# Shaping a minibinder for a DUF732 protein

A protein surface that mixes greasy side chains with polar groups poses a double problem. A binder must fit the hydrophobic parts closely, yet avoid burying polar atoms without a partner. The target here, a DUF732 domain-containing protein from Frankiaceae, offers such a mixture on its helices and neighboring loops.

Target sequence, possibly one domain of the protein: MPASPTADSGDAADTGDAADTSTYVSQFRRQFPDLAEGKTDAQILSDGEADCSDMAASWKMVTPSMGQRYSLGSSTADQAVLYNIALLDMFALCPAR

Starting minibinder, 70 residues: MSISRKELMRRLKKLADRILEEQEKGKGLSKKTRAQIAHMIREIEEYLRENGYDDPWIEFYLEVLRNFLK

Predicted structure:
């Protein structure tokens, strides 16, 4: 941690970083409140970054991996939630390739 | 003739913004948005056909969009 950090206020503003993690966390909590319950911001971010890694590595295994991560199964409703999370990840968190 | 990958990604981000905005309102996807998704699916399929289905990021976008039309 630098002794004179200018970044102390940066989490509250769009500063032009590649991803706005505070916006992602806020949107995740708003759109998926049941999944966000009991999780810290860091846990939500870590799960989202893992989603991004899965998408970059092997898209066919993304849904099974996310299902385990978010404790969602193969039902139509659970899969819809997983695809909504994936859309949020791709828009608000994952780097564009 | 398919569009460039860069242009495809730009259009996908705009469409994703629209989908997320409409989902937030809770009324489901509008007829116009569903038509835009169907059109984008055809654009992606053409892109993949011309580029040998060797684009995992775009292939995942295709799977995601197809599920919104179910």

The binder meets the target with its first and third helices. All structures and outcomes below are computed, and none comes from an experiment. Each mutant is compared with the parent sequence, meaning the best design up to that point.

## 1. Trp57Arg

What happens if arginine replaces the binder's Trp57, which lies in helix 3 against the target's Met55, Ala56, Met90 and Cys94?

Predicted affinity rises, and this mutant becomes the parent sequence. Arg57 hydrogen-bonds to the backbone of target Cys52 and Pro95, keeps contact with Met55, and forms a backbone-to-backbone hydrogen bond with it. Removing the bulky indole may let the main chains settle together.

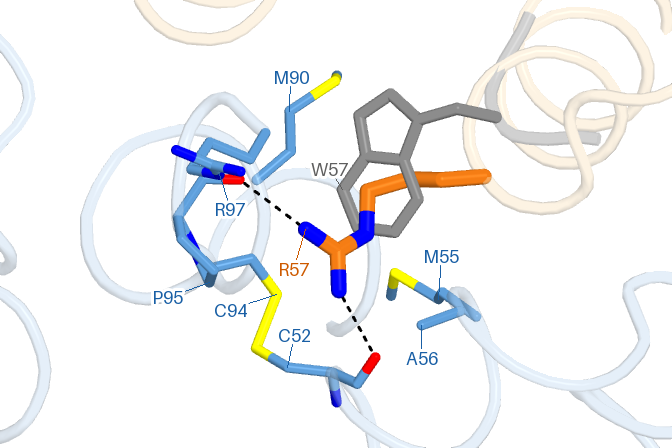
Trp57Arg, with the old side chain gray, the new one orange, and target residues including Cys52, Met55 and Pro95 blue. Dashes in these pictures mark polar contacts in a single prediction; the discussion ignores those that don't recur across predictions.

## 2. Ala16Tyr

Binder Ala16, in helix 1, touches target Leu87. How does a tyrosine fare there?

The mutant scores far below the parent sequence and is dropped. No reliable bound arrangement emerges. Most likely the ring needs more room than the helices leave between them.

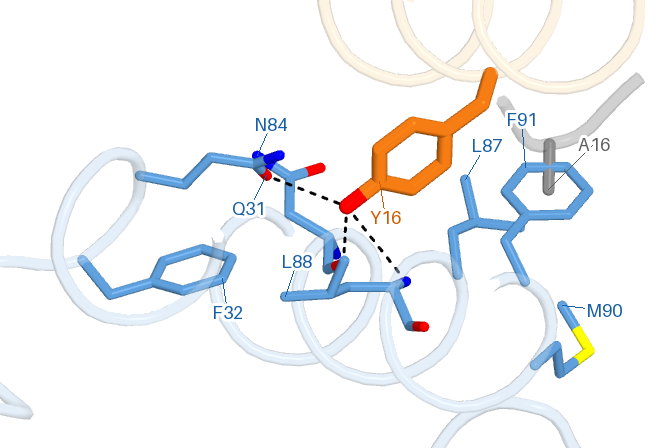
Ala16Tyr near target Leu87, Leu88, Met90 and Phe91.

## 3. Arg5Val

Early in helix 1, binder Arg5 hydrogen-bonds to the backbone of target Ala96 and Arg97. What does valine do in its place?

Predicted affinity falls, so arginine stays. Val5 touches target Arg97 without those hydrogen bonds, and binder Met9 loses contact with target Ala96. A long side chain that donates hydrogen bonds probably helps hold the target's tail.

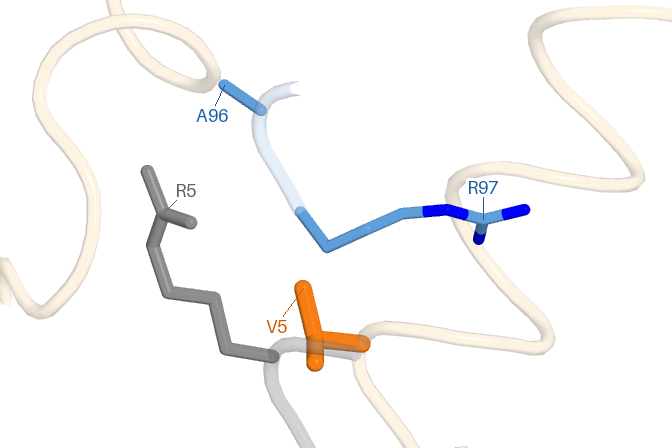
Arg5Val beside target Ala96 and Arg97.

## 4. Phe60Val

Binder Phe60, in helix 3, nestles among target Met55, Trp59, Val62, Thr63, Tyr83 and Ala86. What follows from changing it to valine?

The predicted effect is strongly negative, and the replacement is rejected. The model cannot place the binder with confidence. Valine is hydrophobic too, but presumably leaves much of the ring's space empty.

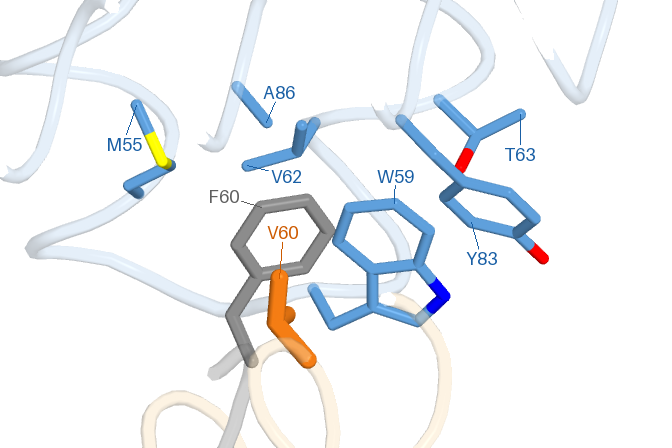
Phe60Val among target Met55, Trp59, Val62 and Tyr83.

## 5. Ala16Ser

What if binder Ala16, next to target Leu87, gains a hydroxyl group and becomes serine?

This mutant ranks worse, and alanine remains. Ser16 fits against target Leu87 and Phe91, while binder Asp17 loses contact with Phe91 and binder Gln23 loses its hydrogen bond to target Asn84. The likely cost is a hydroxyl shedding water in greasy surroundings; serine also favors helices less than alanine does.

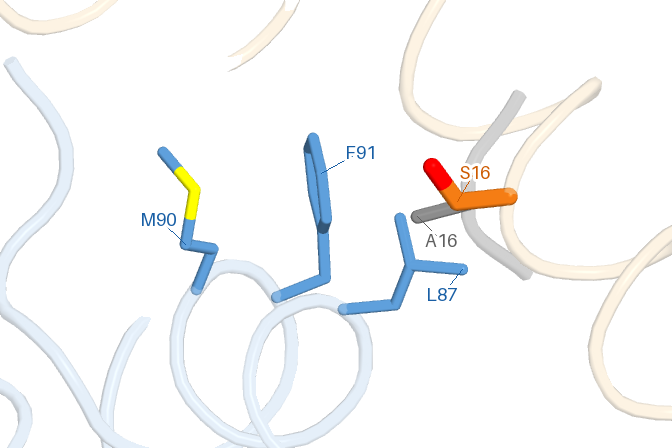
Ala16Ser with target Leu87, Met90 and Phe91.

## 6. Phe60Ile

How does isoleucine compare with binder Phe60 in the pocket lined by target Met55, Trp59, Val62 and Tyr83?

It comes out far behind in the prediction, with no dependable binding geometry, and is discarded. Isoleucine has a carbon more than valine, but its branched shape probably still cannot stand in for a broad, flat ring.

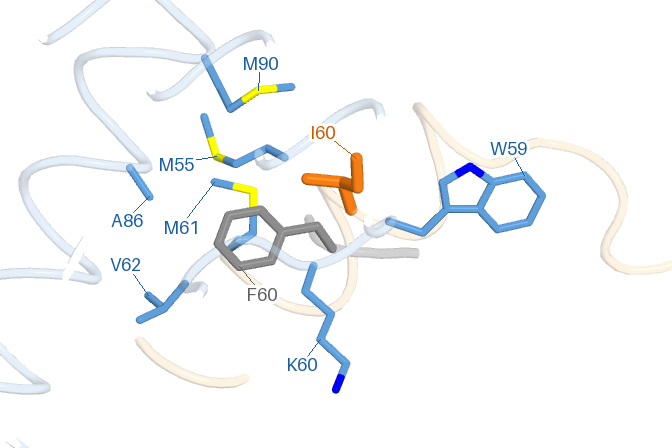
Phe60Ile near target Met55, Trp59, Val62 and Ala86.

## 7. Glu63Gln

Binder Glu63, in helix 3, leans on target Trp59 and hydrogen-bonds to target Tyr83. What is the effect of swapping it for neutral glutamine?

Predicted affinity is about the same, and the parent sequence stands. Gln63 still touches Trp59 but lacks the bond to Tyr83. Neither that bond nor the negative charge appears essential when a polar side chain of similar shape takes over.

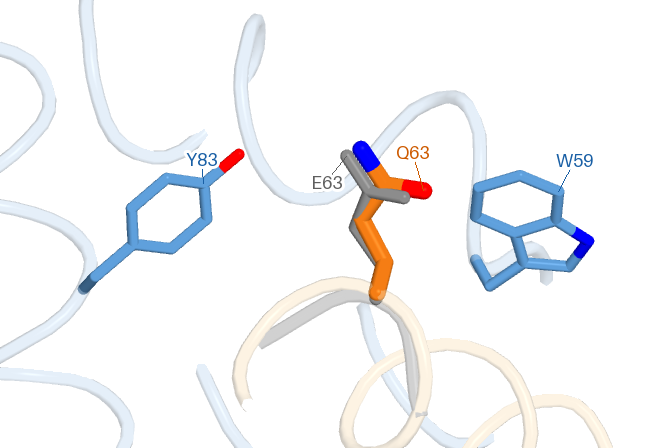
Glu63Gln with target Trp59 and Tyr83.

## 8. Leu20Ala

In helix 1, binder Leu20 rests on target Leu87 and Leu88. What happens when it is shortened to alanine?

Predicted affinity falls sharply, so leucine is kept. The mutant has no convincing position on the target. A methyl group probably cannot reach far enough to cover these leucines, leaving helix 1 without an important hydrophobic anchor.

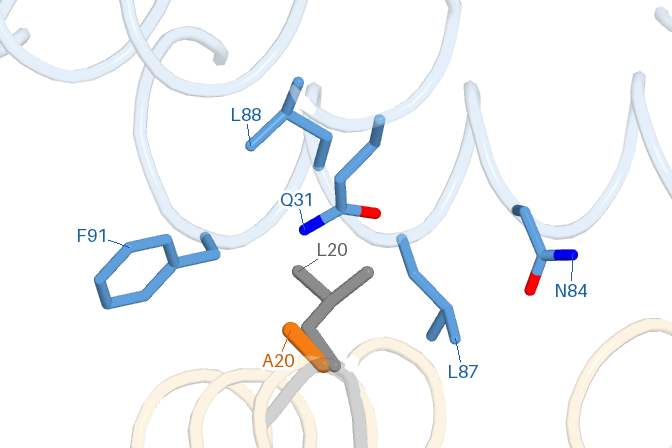
Leu20Ala, superimposed on the parent sequence's pose, near target Leu87, Leu88 and Phe91.

## 9. Glu63Leu

What does leucine do in place of binder Glu63, which contacts target Trp59 and hydrogen-bonds to target Tyr83?

The mutant ranks far worse and is set aside, its placement on the target uncertain. Since glutamine is tolerated without the hydrogen bond, losing that bond is an unlikely explanation. The position may need a polar tip, or a side chain that stays slender near its base.

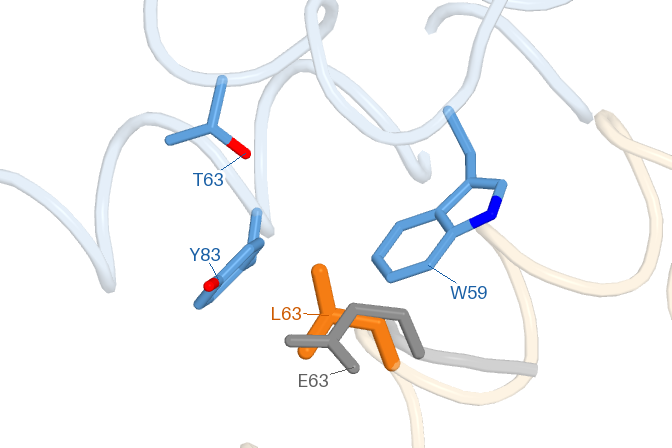
Glu63Leu near target Trp59, Thr63 and Tyr83.

## 10. Arg5Glu

Binder Arg5 bonds to the backbone of target Ala96 and Arg97. How does reversing its charge with glutamate affect the design?

The predicted effect is negative, and arginine is retained. Glu5 makes no lasting contact with the target, even with Arg97 nearby, and binder Met9 again leaves target Ala96. Like valine, glutamate cannot donate side-chain hydrogen bonds to backbone carbonyls, which may explain both results.

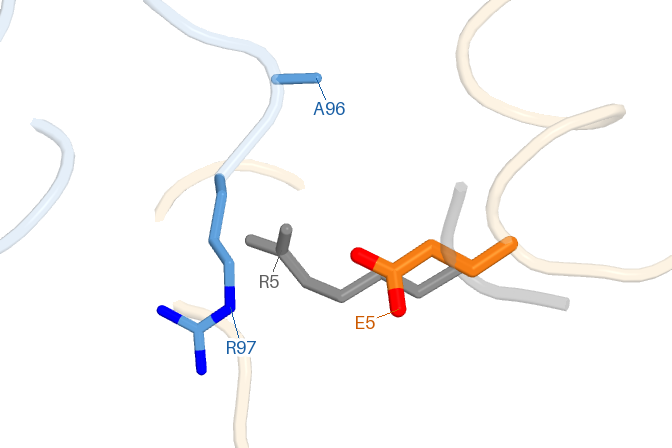
Arg5Glu beside target Ala96 and Arg97.

## 11. Arg57Val

Binder Arg57 hydrogen-bonds to the backbone of target Cys52 and Pro95, and its own backbone pairs with that of target Met55. What changes with valine?

The mutant scores level with the parent sequence, which stays in place. Val57 touches target Met55 and Ala56 and preserves only the main-chain hydrogen bond. Arginine's side-chain bonds therefore look dispensable, and its advantage over tryptophan may lie in the backbone pairing that valine also allows.

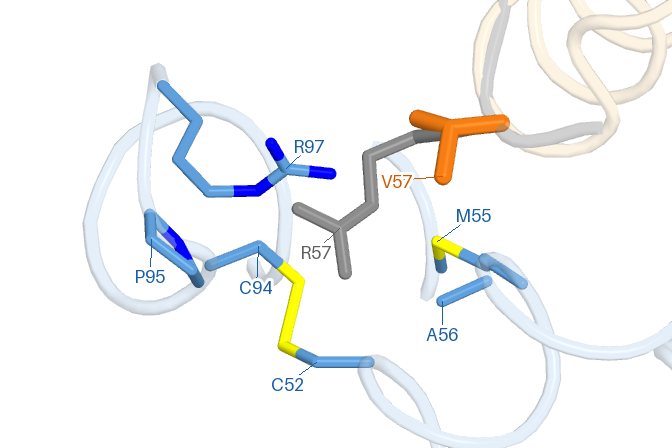
Arg57Val with target Cys52, Met55, Ala56 and Pro95.

## 12. Ala16Leu

Binder Ala16 faces target Leu87. What comes of putting another leucine opposite it?

Predicted affinity falls steeply, and the replacement is abandoned. As with tyrosine, the model finds no trustworthy complex. Leucine suits the greasy surroundings chemically, so size is the probable obstacle. Taken with serine, these mutants suggest a spot for something both small and nonpolar.

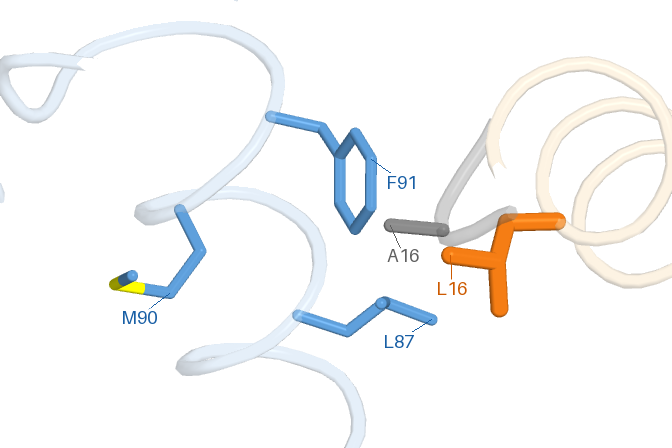
Ala16Leu near target Leu87, Met90 and Phe91.

## 13. Pro56Leu

At the start of helix 3, binder Pro56 touches target Ala56 and Ala57. How does leucine perform here?

It scores below the parent sequence and is not kept. Leu56 contacts target Ala57 and Trp59, but binder Arg57 loses its backbone pairing with target Met55, and binder Glu63 its bond to target Tyr83. The larger hydrophobic group may nudge the helix out of position.

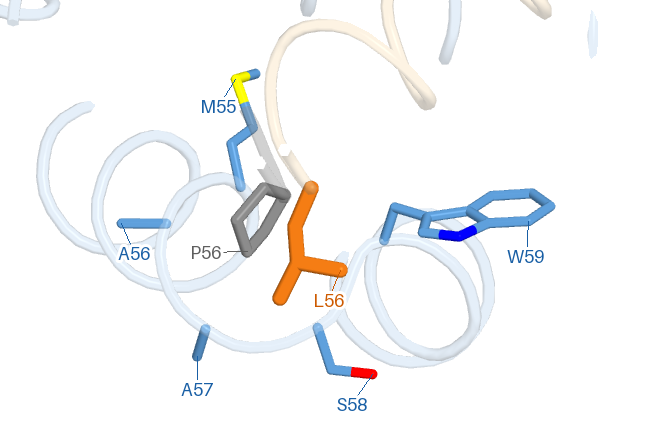
Pro56Leu beside target Ala56, Ala57 and Trp59.

## 14. Glu59Gln

Binder Glu59, in helix 3, lies against target Trp59 and hydrogen-bonds to it. What does glutamine make of this contact?

The mutant comes out ahead in the prediction and becomes the parent sequence. Gln59 stays against the tryptophan without the hydrogen bond. Elsewhere, binder Lys13 gains a bond to the backbone of target Cys94, and binder Arg57 loses its bond to target Pro95. These contacts do not clearly explain the gain, though a neutral amide may be easier to bury partly than a carboxylate.

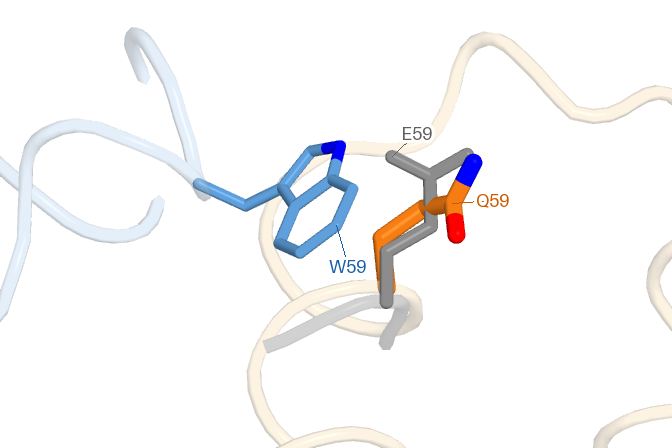
Glu59Gln against target Trp59.

## 15. Lys13Tyr

Binder Lys13, in helix 1, now bonds to the backbone of target Cys94 and touches target Ala96. What happens with tyrosine instead?

The design ranks worse, so lysine stays. Tyr13 lies against target Phe91 in place of those loop contacts, and binder Arg5 loses its bond to the backbone of target Arg97. A flexible, positive side chain seems better suited to the region near the target's tail.

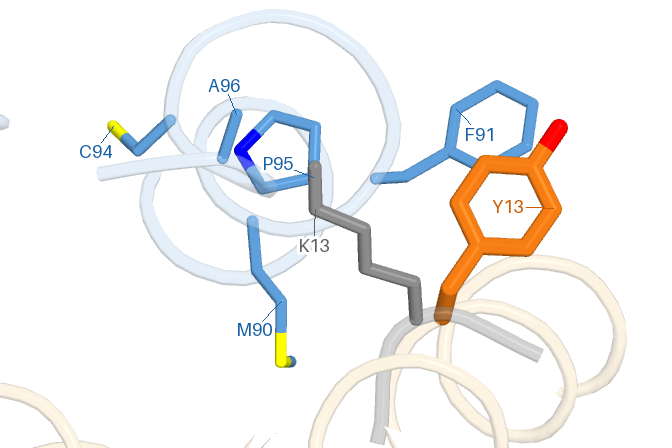
Lys13Tyr with target Phe91, Cys94 and Ala96.

## 16. Pro56Asn

What does asparagine do in place of binder Pro56, which sits against target Ala56 and Ala57?

Predicted affinity rises greatly, and this mutant is the new parent sequence. Asn56 hydrogen-bonds to the backbone of target Ala56, Ala57 and Trp59, and also touches Ser58. Binder Lys13 gives up its bond to target Cys94. Asparagine's compact amide can both donate and accept hydrogen bonds, so it probably satisfies backbone groups that the side chains of proline and leucine cannot.

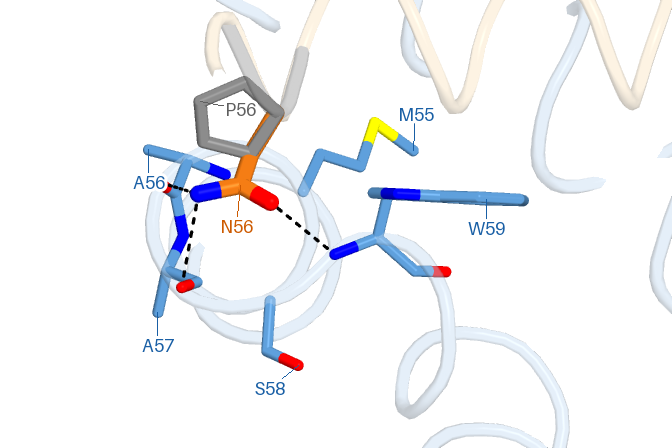
Pro56Asn beside target Ala56, Ala57, Ser58 and Trp59.

## 17. Lys13Arg

In the current parent sequence, binder Lys13 touches target Phe91. How does arginine compare?

The prediction barely moves, and lysine is retained. Arg13 bonds to the backbone of target Cys94 and touches Ala96, much as lysine did earlier. That bond evidently adds little by itself; either long, positive side chain seems to serve.

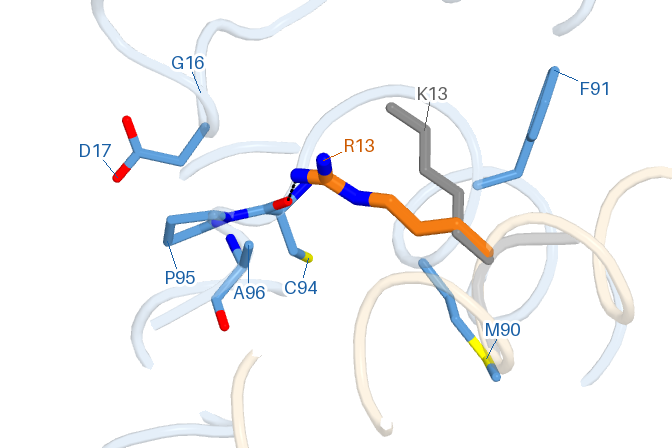
Lys13Arg with target Phe91, Cys94 and Ala96.

## 18. Asn67Phe

Near the end of helix 3, binder Asn67 touches target Tyr83. What follows from placing phenylalanine there?

The two rank about equally, so asparagine remains. Phe67 spreads over target Gln79, Ala80 and Tyr83, and binder Arg5 and Arg57 gain contacts with the target's tail. The contacts do not explain the tie, which shows that touching more of the target need not raise predicted affinity.

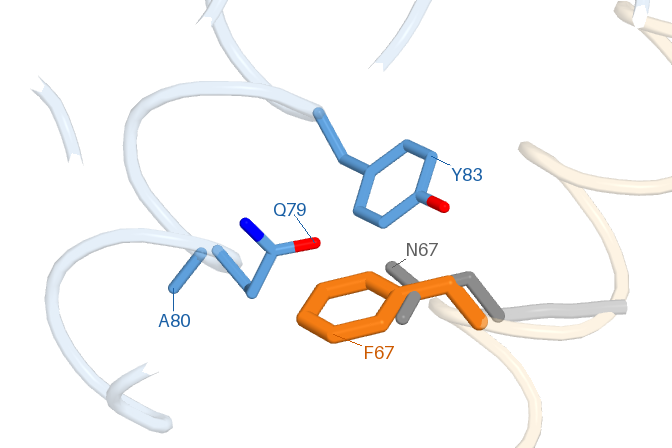
Asn67Phe with target Gln79, Ala80 and Tyr83.

## 19. Phe60Met

Binder Phe60 is still surrounded by target Met55, Trp59, Val62, Thr63, Tyr83 and Ala86. What is the result with flexible, unbranched methionine?

The mutant scores far below the parent sequence and is rejected, with no well-defined binding mode. Branching alone thus seems unable to explain the valine and isoleucine results. The pocket probably favors the size and rigid shape of an aromatic ring.

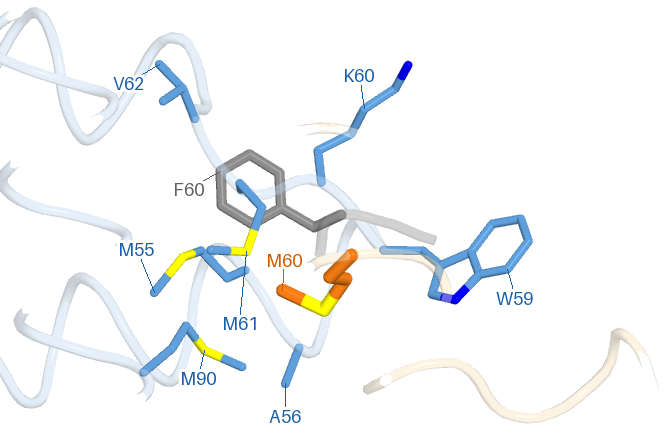
Phe60Met near target Met55, Trp59, Val62 and Met90.

## The resulting design

The best design overall is mutant 16, carrying Pro56Asn + Trp57Arg + Glu59Gln. It ranks far better than the starting minibinder, and its interface is modelled with confidence.

Final sequence: MSISRKELMRRLKKLADRILEEQEKGKGLSKKTRAQIAHMIREIEEYLRENGYDDNRIQFYLEVLRNFLK

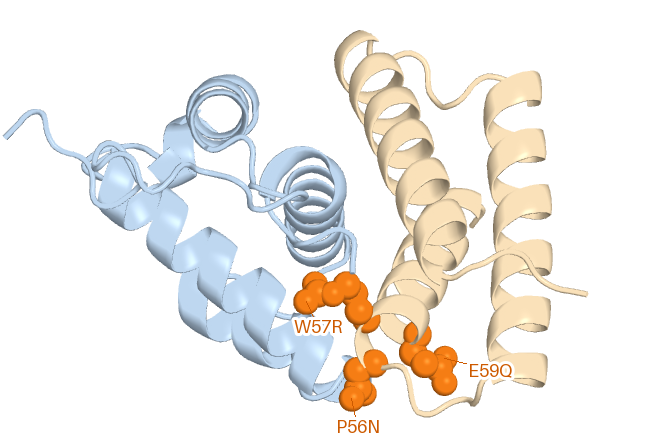
The final complex, with the target pale blue, the binder pale orange, and the side chains that differ from the start as orange spheres.

## What this target wants from a binder

The predictions favor a closely fitted hydrophobic center. Binder position 60 wants phenylalanine in the pocket around target Met55, Trp59 and Tyr83, and position 20 wants leucine's reach over target Leu87, Leu88 and Phe91. Position 16 is best left as alanine. Binder Ile19, Tyr61, Val64 and Phe68 add to this surface in the model, but are untested.

Around that center, the predictions favor polar groups matched to the target's backbone. Asparagine at binder position 56 gives the largest gain, and arginine at 5 holds the target's tail. Position 57 accepts arginine or valine, both with a backbone bond to target Met55. Glutamine is preferred to glutamate at 59, either serves at 63, and lysine or arginine suits 13. Position 67 tolerates asparagine or phenylalanine.

The predictions argue against aliphatic substitutes at binder position 60, shortening 20, and bulk or a hydroxyl at 16. They also disfavor leucine at 56 or 63, tryptophan at 57, tyrosine at 13, and valine or glutamate at 5.